Researcher: The target is a bacterial nucleotidyltransferase: MRRDARAYLWDIQQAADAIMRFLDGFDPTTFAENELVYSAVERKFEIIGEALGQLAKVDPDLALRVPDMRDIIAFRNVLIHGYAGIEHRRVWDIAQSALPGLRTVVAELLGDLGR

The starting binder is a nanobody of 125 residues: QVQLVESGGGLVQTGGSLRLSCAASGRTFSIKKMGWFRQAPGKEREFVSSISVIFMTPFYANSVKGRFTISRDNAKNTVYLQMNSLKAEDTAVYYCAAWERNTYDIDLPSSVDYWGQGTQVTVSS

Folding the sequences together gives this model.
Amino acid sequence: MRRDARAYLWDIQQAADAIMRFLDGFDPTTFAENELVYSAVERKFEIIGEALGQLAKVDPDLALRVPDMRDIIAFRNVLIHGYAGIEHRRVWDIAQSALPGLRTVVAELLGDLGR
Amino acid sequence: QVQLVESGGGLVQTGGSLRLSCAASGRTFSIKKMGWFRQAPGKEREFVSSISVIFMTPFYANSVKGRFTISRDNAKNTVYLQMNSLKAEDTAVYYCAAWERNTYDIDLPSSVDYWGQGTQVTVSS
Repeated sequence: MRRDARAYLWDIQQAADAIMRFLDGFDPTTFAENELVYSAVERKFEIIGEALGQLAKVDPDLALRVPDMRDIIAFRNVLIHGYAGIEHRRVWDIAQSALPGLRTVVAELLGDLGR
Repeated sequence: QVQLVESGGGLVQTGGSLRLSCAASGRTFSIKKMGWFRQAPGKEREFVSSISVIFMTPFYANSVKGRFTISRDNAKNTVYLQMNSLKAEDTAVYYCAAWERNTYDIDLPSSVDYWGQGTQVTVSS
């Protein structure tokens, strides 16, 4: 249980950190115009949503401590089923609004579990 | 302070449709989610639907899934509830709700930060 939870939190942390690296030097306009970058960021959000969904299955109380947990999981489905296309500026806005809090809490939870 | 004003309620026959609107005004920049609860006579207020301002991800109570659709116009700070295939059990006062904080207990009335005054929906045979 705790080993599985720690692994999922680690996956979330690595994916969130990668998004921050991918976005470095971009703004909402240049991001939306760069297919390579927004595709990579969207894929990382899919990974975050999947790992968080798995965390919610193995340790629901721990998953509930992650900010925006239910929305992040649901956002994965939007990205996968986006036949009409996703608005890339919305992906940018989500990254700016949600990633700082997500990264902070995930780091805290990993620290707690590693003790 | 945030004010929520509902509209679009009324009387409709079983199988019919209604569209509810809720406009938010005031300090709306802090709103993270908007949604709907309903209260039938003699019953507890129950969650119907919500939508995230940023993620635009909708959630629904099981009793309305597939029949109700929530949407939001961010420019107007307005949330809509399209109610199709209405049943007698949908008869209730519908209340707009807004949340200022991240919460995962959106189905609890105590989690709601702001309420509208309510709009009556009556479904008759």

Where do they meet?

Modeller: At a mostly helical patch of the target. The nanobody's first binding loop, CDR1, pairs Lys33 with target Asp71 in a salt bridge. CDR2 lies across target Asp71, Ala74, Phe75 and Ile94, while CDR3 reaches target Leu64, Asp68 and Arg70. All structures and outcomes here are computed predictions, not measurements. Numbering is sequential along each chain, with no antibody scheme. Any residue we name from 60 to 98 is the target's, and the rest are the binder's.

Researcher: We'll compare each variant with the incumbent, the best design so far. Is predicted binding stronger or weaker with Phe59Glu + Asn102Gln + Ile106Val?

Modeller: Much weaker. In CDR2, Phe59 rests against target Arg70, Asp71 and Ala74, whereas glutamate only grazes Arg70. In CDR3, Val106 loses isoleucine's contact with Arg70, and Gln102 trades a hydrogen bond to Asp68 for packing against Pro67 and Asp68. Any of these changes could contribute.

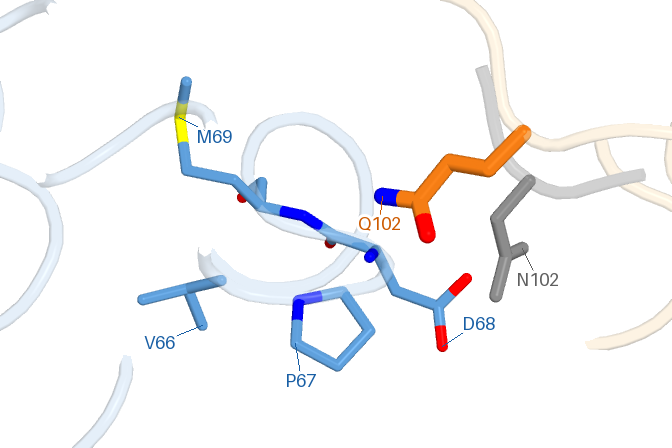
Asn102Gln beside target Pro67 and Asp68, with the old side chain gray, the new one orange and target residues blue. In every panel, a dashed line is a polar contact in that particular model; some don't hold up in repeat predictions, and the text doesn't count them.

Researcher: If we make Asp107Glu, do we lose predicted affinity?

Modeller: No, we gain it, and this becomes the incumbent. Asp107 in CDR3 has no steady contact, but glutamate forms a salt bridge with target Arg70. Its extra methylene probably brings the charge within reach. Binder Tyr104 also picks up target Met69.

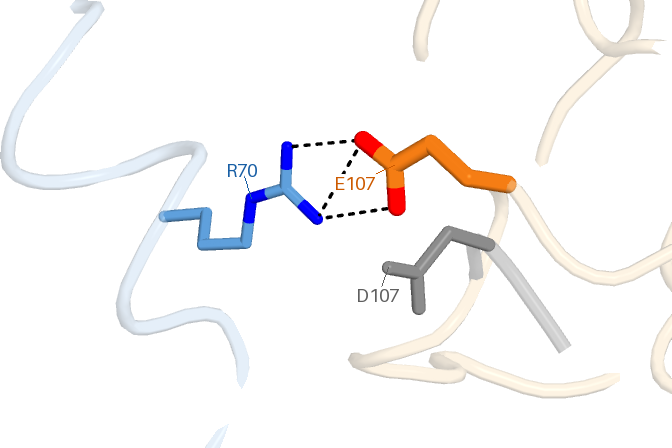
Asp107Glu with target Arg70.

Researcher: Is the Thr57Arg variant expected to bind more tightly than the incumbent?

Modeller: No, far less tightly. Thr57 in CDR2 hydrogen-bonds to target Asp71 and fits against Ala74 and Phe75. With arginine, the nanobody cannot be placed reliably. The long side chain may simply not fit against this helix.

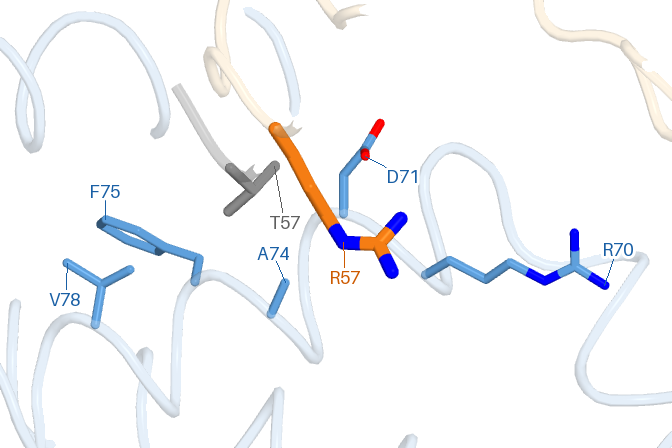
Thr57Arg near target Asp71, Ala74 and Phe75.

Researcher: Relative to the incumbent, is Phe55Tyr modelled as a tighter or a looser binder?

Modeller: Neither; predicted affinity is about the same, so the incumbent stays. Either ring in CDR2 nestles among target Asp68, Asp71, Ile72, Phe75, Ile94 and Ala98, which suggests there is room for the hydroxyl. Binder Ile54 gains contact with Ser97, while Asn102 exchanges its Asp68 hydrogen bond for packing against Pro67.

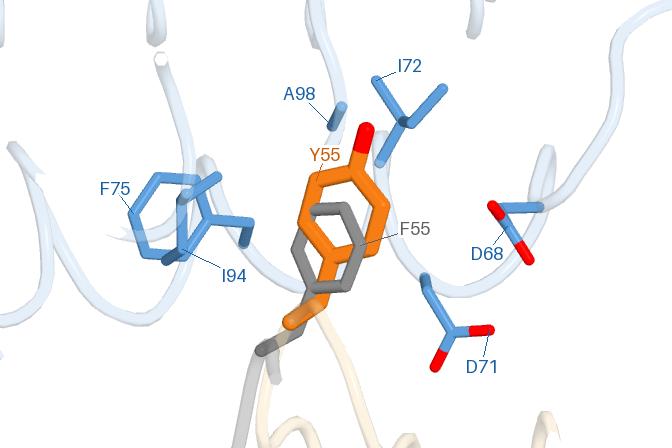
Phe55Tyr among target Ile72, Phe75 and Ile94.

Researcher: Is predicted binding gained or reduced with Phe55Arg + Phe59Leu + Asn102Lys?

Modeller: Greatly reduced, with no dependable bound arrangement. The mutations remove aromatic rings from CDR2 and the amide that bonds to target Asp68. Putting a charge into the largely hydrophobic surroundings of position 55 is one plausible cause.

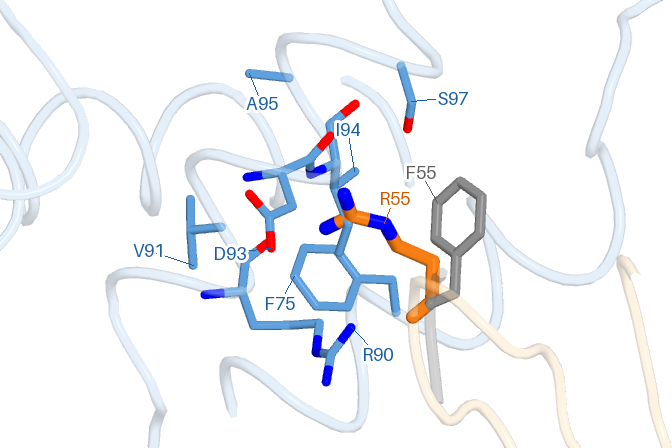
Phe55Arg, overlaid on the earlier design's pose, near target Phe75, Arg90 and Ile94.

Researcher: Which word fits the computed binding of Ile106Leu, stronger or weaker?

Modeller: Weaker. Isoleucine leans against target Arg70, but leucine scarcely reaches it, and binder Tyr104 loses its backbone hydrogen bond to that arginine. The side chains are isomers, so shape appears to matter here beyond hydrophobicity.

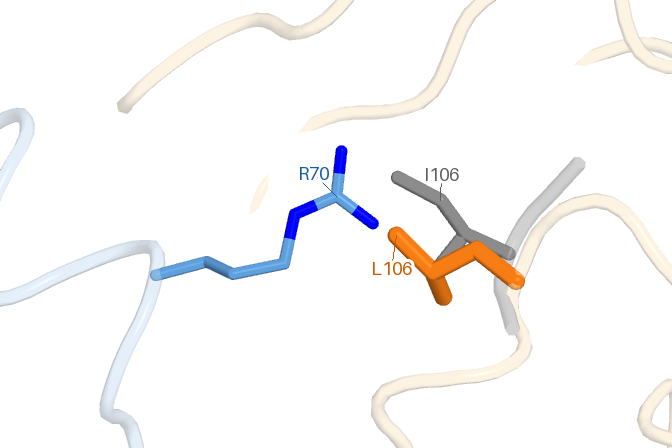
Ile106Leu beside target Arg70.

Researcher: Does Phe59Val cost us predicted affinity?

Modeller: Yes, it falls sharply. The ring covers target Arg70 and Ala74, while valine makes no lasting contact, presumably being too short. CDR3 suffers too: Asn102 loses its bond to Asp68, and Tyr104 its packing against Met69 and Arg70. The ring may help seat that loop.

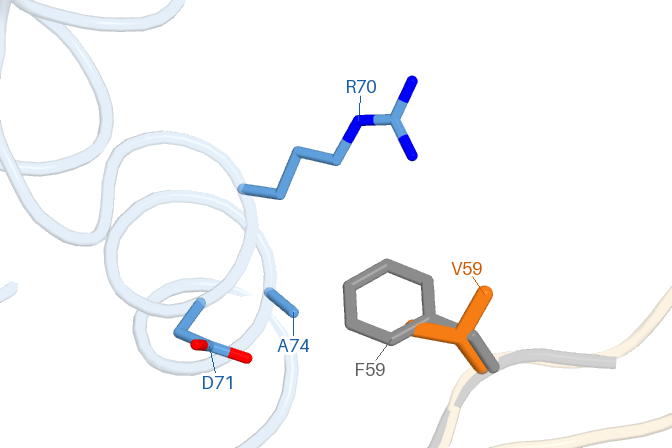
Phe59Val with target Arg70, Asp71 and Ala74.

Researcher: Is Thr57Leu + Tyr104Asp predicted to bind more tightly than the incumbent?

Modeller: No, much less tightly. Leu57 lies against target Asp71, Ala74 and Phe75 but lacks the hydroxyl to bond with Asp71. Asp104 in CDR3 retains Met69 and Arg70, even adding a hydrogen bond to the latter's backbone, but loses Leu64. Either loss could outweigh the new bond.

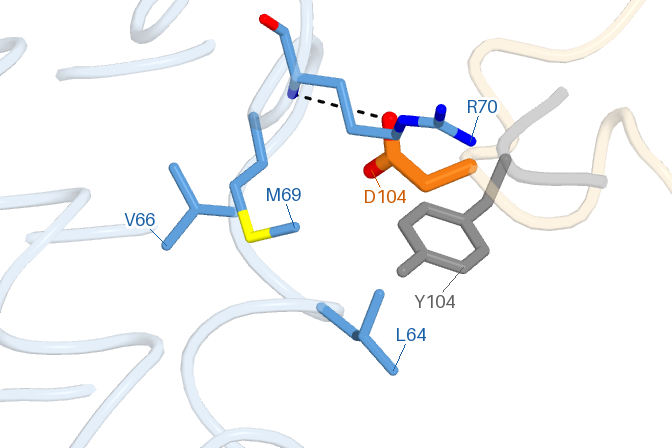
Tyr104Asp near target Leu64, Met69 and Arg70.

Researcher: Does Ser52Asn + Phe55Tyr give a tighter or a looser binder in the predictions?

Modeller: Tighter, and both mutations carry forward. Ser52 in CDR2 only brushes target Asp71, whereas asparagine hydrogen-bonds to Asp68 and Asp71. Tyr55 keeps the ring's packing and adds a backbone hydrogen bond to Arg90, although binder Met56 loses contact there. Since Phe55Tyr alone is about neutral, the gain probably comes from Asn52, by itself or together with the tyrosine.

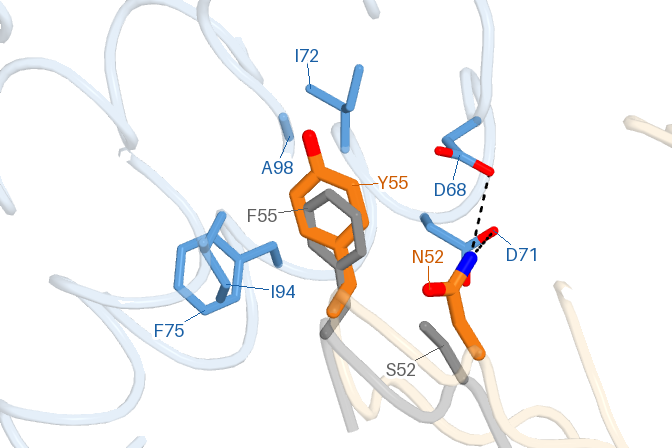
Ser52Asn + Phe55Tyr with target Asp68, Asp71, Phe75 and Ile94.

Researcher: Is computed binding gained or reduced with Lys33His?

Modeller: Reduced, by a lot. Lysine's salt bridge to target Asp71 gives way to a glancing touch, and binder Tyr104 loses its backbone bond to Arg70. Histidine is shorter and mostly uncharged at neutral pH, which likely makes it a poor partner for this carboxylate.

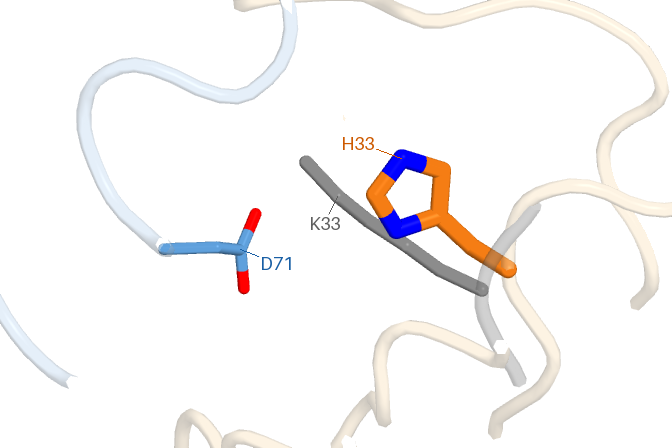
Lys33His beside target Asp71.

Researcher: Stronger or weaker: what is the binding prediction for Tyr55Asp + Phe59Ile + Tyr104Leu?

Modeller: Far weaker, and the complex is too uncertain to read contacts from. Each mutation removes a ring: Tyr55 from beside target Phe75 and Ile94, Phe59 from Arg70, and Tyr104 from Leu64, Met69 and Arg70. Their combined packing is probably too much to lose.

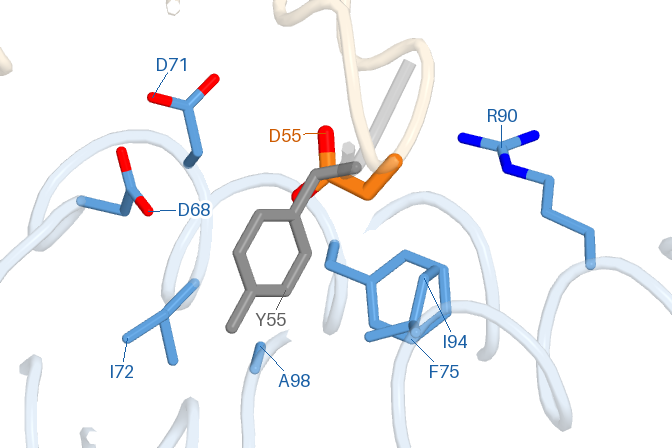
Tyr55Asp, superimposed on the earlier design's pose, among target Ile72, Phe75 and Ile94.

Researcher: If we make Lys33Arg + Ile54Leu + Pro58Thr, should we expect to lose affinity?

Modeller: No, a gain is predicted, making this the incumbent. Arg33 preserves the salt bridge to target Asp71. In CDR2, Ile54 touches only Ser97, while leucine adds Asp93, Ile94 and a backbone hydrogen bond to Arg90. Position 58 has no steady contact either way. Binder Met56 regains Arg90, though Asn52 loses its bond to Asp68 and Tyr55 lets go of Arg90 and Ala98. Leucine's broader packing may help, but its share isn't isolated.

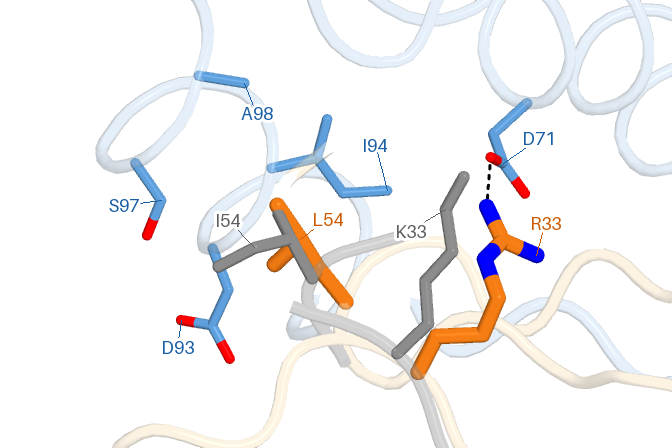
Lys33Arg + Ile54Leu with target Asp71, Asp93, Ile94 and Ser97.

Researcher: Is Arg33Gln + Tyr55Leu + Asn102Asp modelled to bind more tightly than that?

Modeller: No, far less tightly, and no trustworthy placement emerges. Glutamine cannot form the salt bridge to target Asp71, and leucine lacks the ring that lies against Phe75 and Ile94. Asn102 only skims Pro67 and Asp68, but an aspartate there might repel the latter.

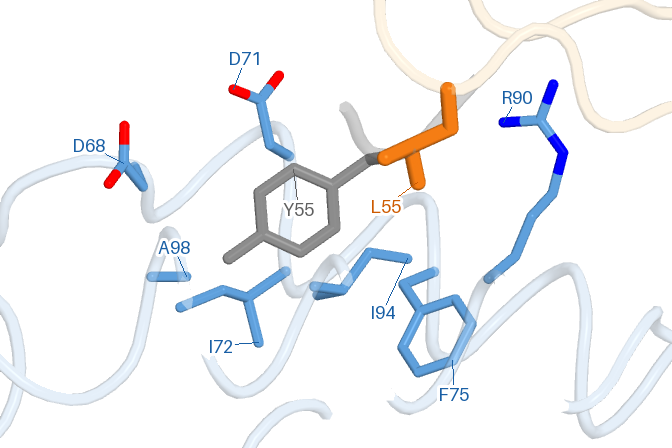
Tyr55Leu near target Ile72, Phe75 and Ile94.

Researcher: Against the incumbent, is Phe59Leu a tighter or a looser predicted binder?

Modeller: Much looser. Phenylalanine spans target Arg70, Asp71 and Ala74, while leucine hardly meets Arg70, and binder Ile106 loses that arginine too. As with valine, an aliphatic side chain seems unable to replace the ring's reach and flat face.

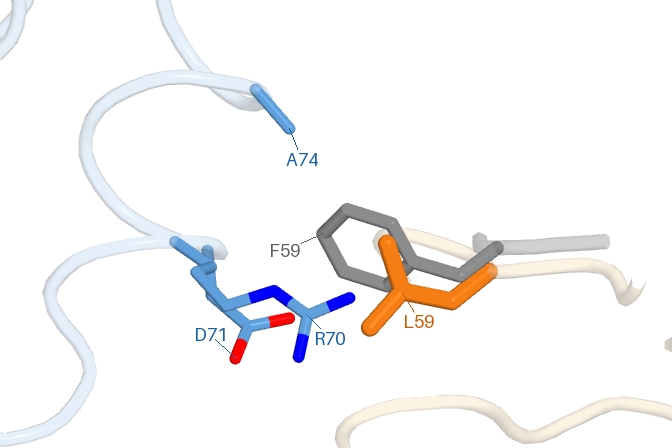
Phe59Leu beside target Arg70, Asp71 and Ala74.

Researcher: With Leu54Ile + Tyr55Asn + Glu107Asp, is modelled binding gained or reduced?

Modeller: Heavily reduced, leaving the nanobody's position uncertain. The variant restores the aspartate that made no bridge to target Arg70 and the isoleucine that packed less broadly. It also puts a small polar amide in place of the ring at 55. Their effects can't be separated.

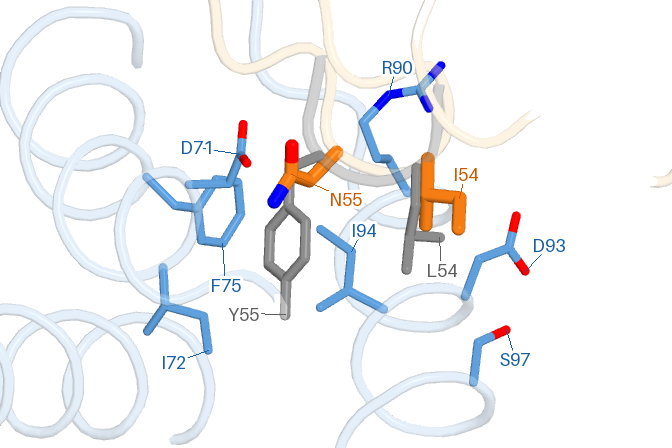
Leu54Ile + Tyr55Asn, laid over the earlier design's pose, near target Phe75, Ile94 and Ser97.

Researcher: Pick the word for predicted binding with Asn52Ser + Thr57Val + Ile106Pro: stronger or weaker?

Modeller: Weaker. Ser52 and Val57 both give up hydrogen bonds to target Asp71, although valine keeps threonine's packing. Pro106 still meets Arg70, but binder Tyr104 loses its backbone bond there. With much of the packing intact, the missing hydrogen bonds are a likely explanation.

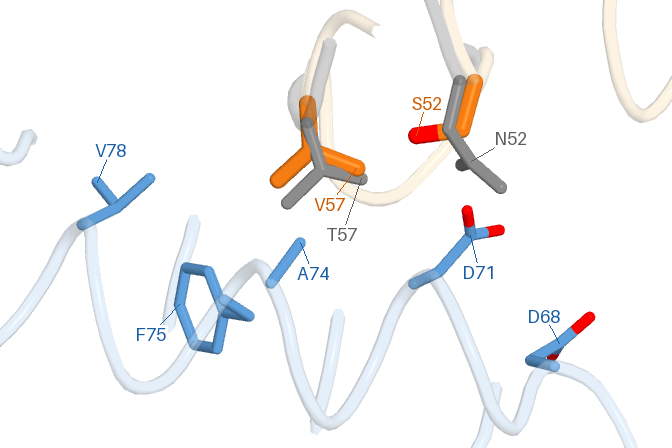
Asn52Ser + Thr57Val with target Asp71, Ala74 and Phe75.

Researcher: Do we lose computed affinity with Asn52Gly + Tyr55Val + Tyr104Trp?

Modeller: Yes, it drops steeply, and the bound structure is unreliable. Glycine removes the side chain that bonds to target Asp71, valine removes the ring beside Phe75, and tryptophan adds bulk near Leu64 and Arg70. Which matters most is unclear.

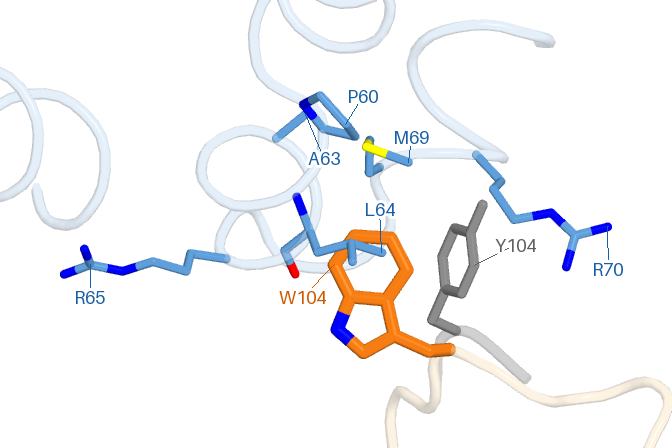
Tyr104Trp, overlaid on the earlier design's pose, near target Leu64, Met69 and Arg70.

Researcher: Is Met56Gly expected to bind more tightly than the incumbent?

Modeller: No, about as tightly, so methionine stays. In CDR2 it rests against target Arg90, which glycine only grazes, but binder Val53 gains a backbone hydrogen bond to that arginine. Either the side chain contributes little or the new bond compensates.

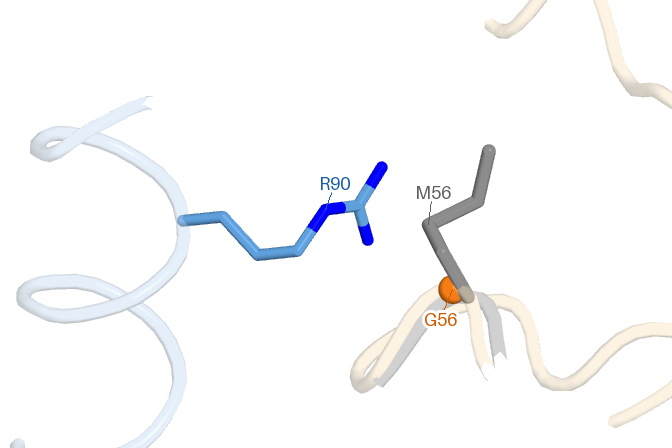
Met56Gly with target Arg90.

Researcher: Relative to the incumbent, is Asn102Ser + Tyr104Pro + Ile106Phe predicted to be tighter or looser?

Modeller: Tighter, and these CDR3 mutations are all kept. Ser102 hydrogen-bonds to target Asp68, which asparagine only skims in the incumbent. Pro104 packs less widely than tyrosine but retains Leu64 and the backbone bond to Arg70. Phe106 takes over isoleucine's contact with Arg70. The serine's bond, a stiffer loop or a ring against the arginine could each help.

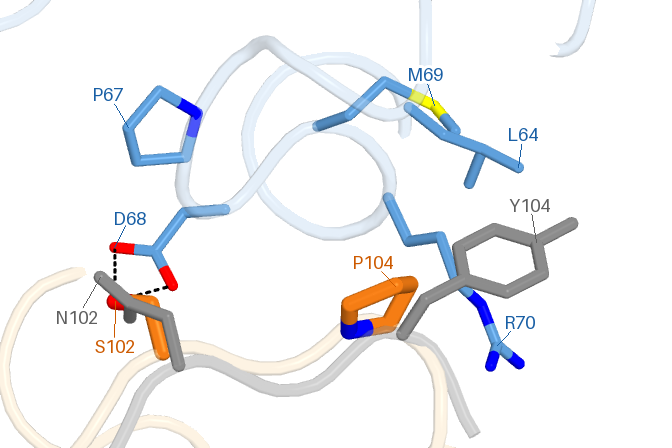
Asn102Ser + Tyr104Pro beside target Leu64, Asp68 and Arg70.

Researcher: Which design is best overall?

Modeller: That one, which is predicted to bind far better than the start. It carries Lys33Arg + Ser52Asn + Ile54Leu + Phe55Tyr + Pro58Thr + Asn102Ser + Tyr104Pro + Ile106Phe + Asp107Glu.

Its sequence is: QVQLVESGGGLVQTGGSLRLSCAASGRTFSIKRMGWFRQAPGKEREFVSSINVLYMTTFYANSVKGRFTISRDNAKNTVYLQMNSLKAEDTAVYYCAAWERSTPDFELPSSVDYWGQGTQVTVSS

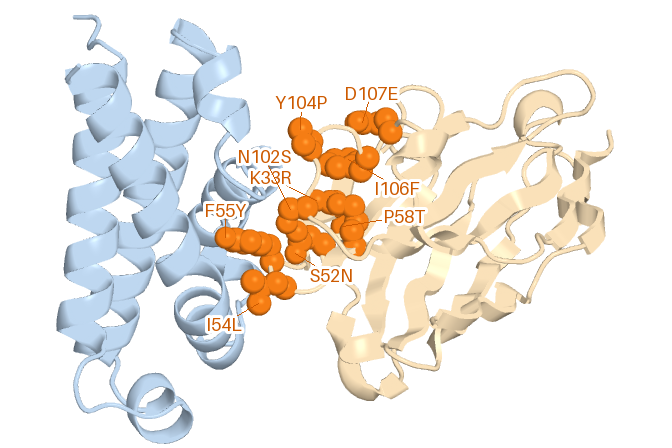
The whole final complex, with the target pale blue, the binder pale orange and side chains that differ from the start as orange spheres.

Researcher: What does this target want from a binder?

Modeller: The predictions favor surrounding its neighboring charges, Arg70 and Asp71. For target Asp71, that means a long positive side chain at binder position 33 and hydrogen bonds from Asn52 and Thr57. For target Arg70, it means glutamate at 107, phenylalanine at 59, isoleucine or phenylalanine at 106, and a backbone hydrogen bond from 104.

They also favor phenylalanine or tyrosine at 55, against target Ile72, Phe75 and Ile94. Binder Leu54, Ser102 and Pro104 fit well, though each is supported only in combination, while the side chain at 56 appears dispensable.

They disfavor histidine at 33, arginine at 57, smaller aliphatic residues at 59 and leucine at 106. Every variant lacking the ring at 55 or the hydroxyl at 57 also fares worse, usually alongside other mutations, so both look worth keeping.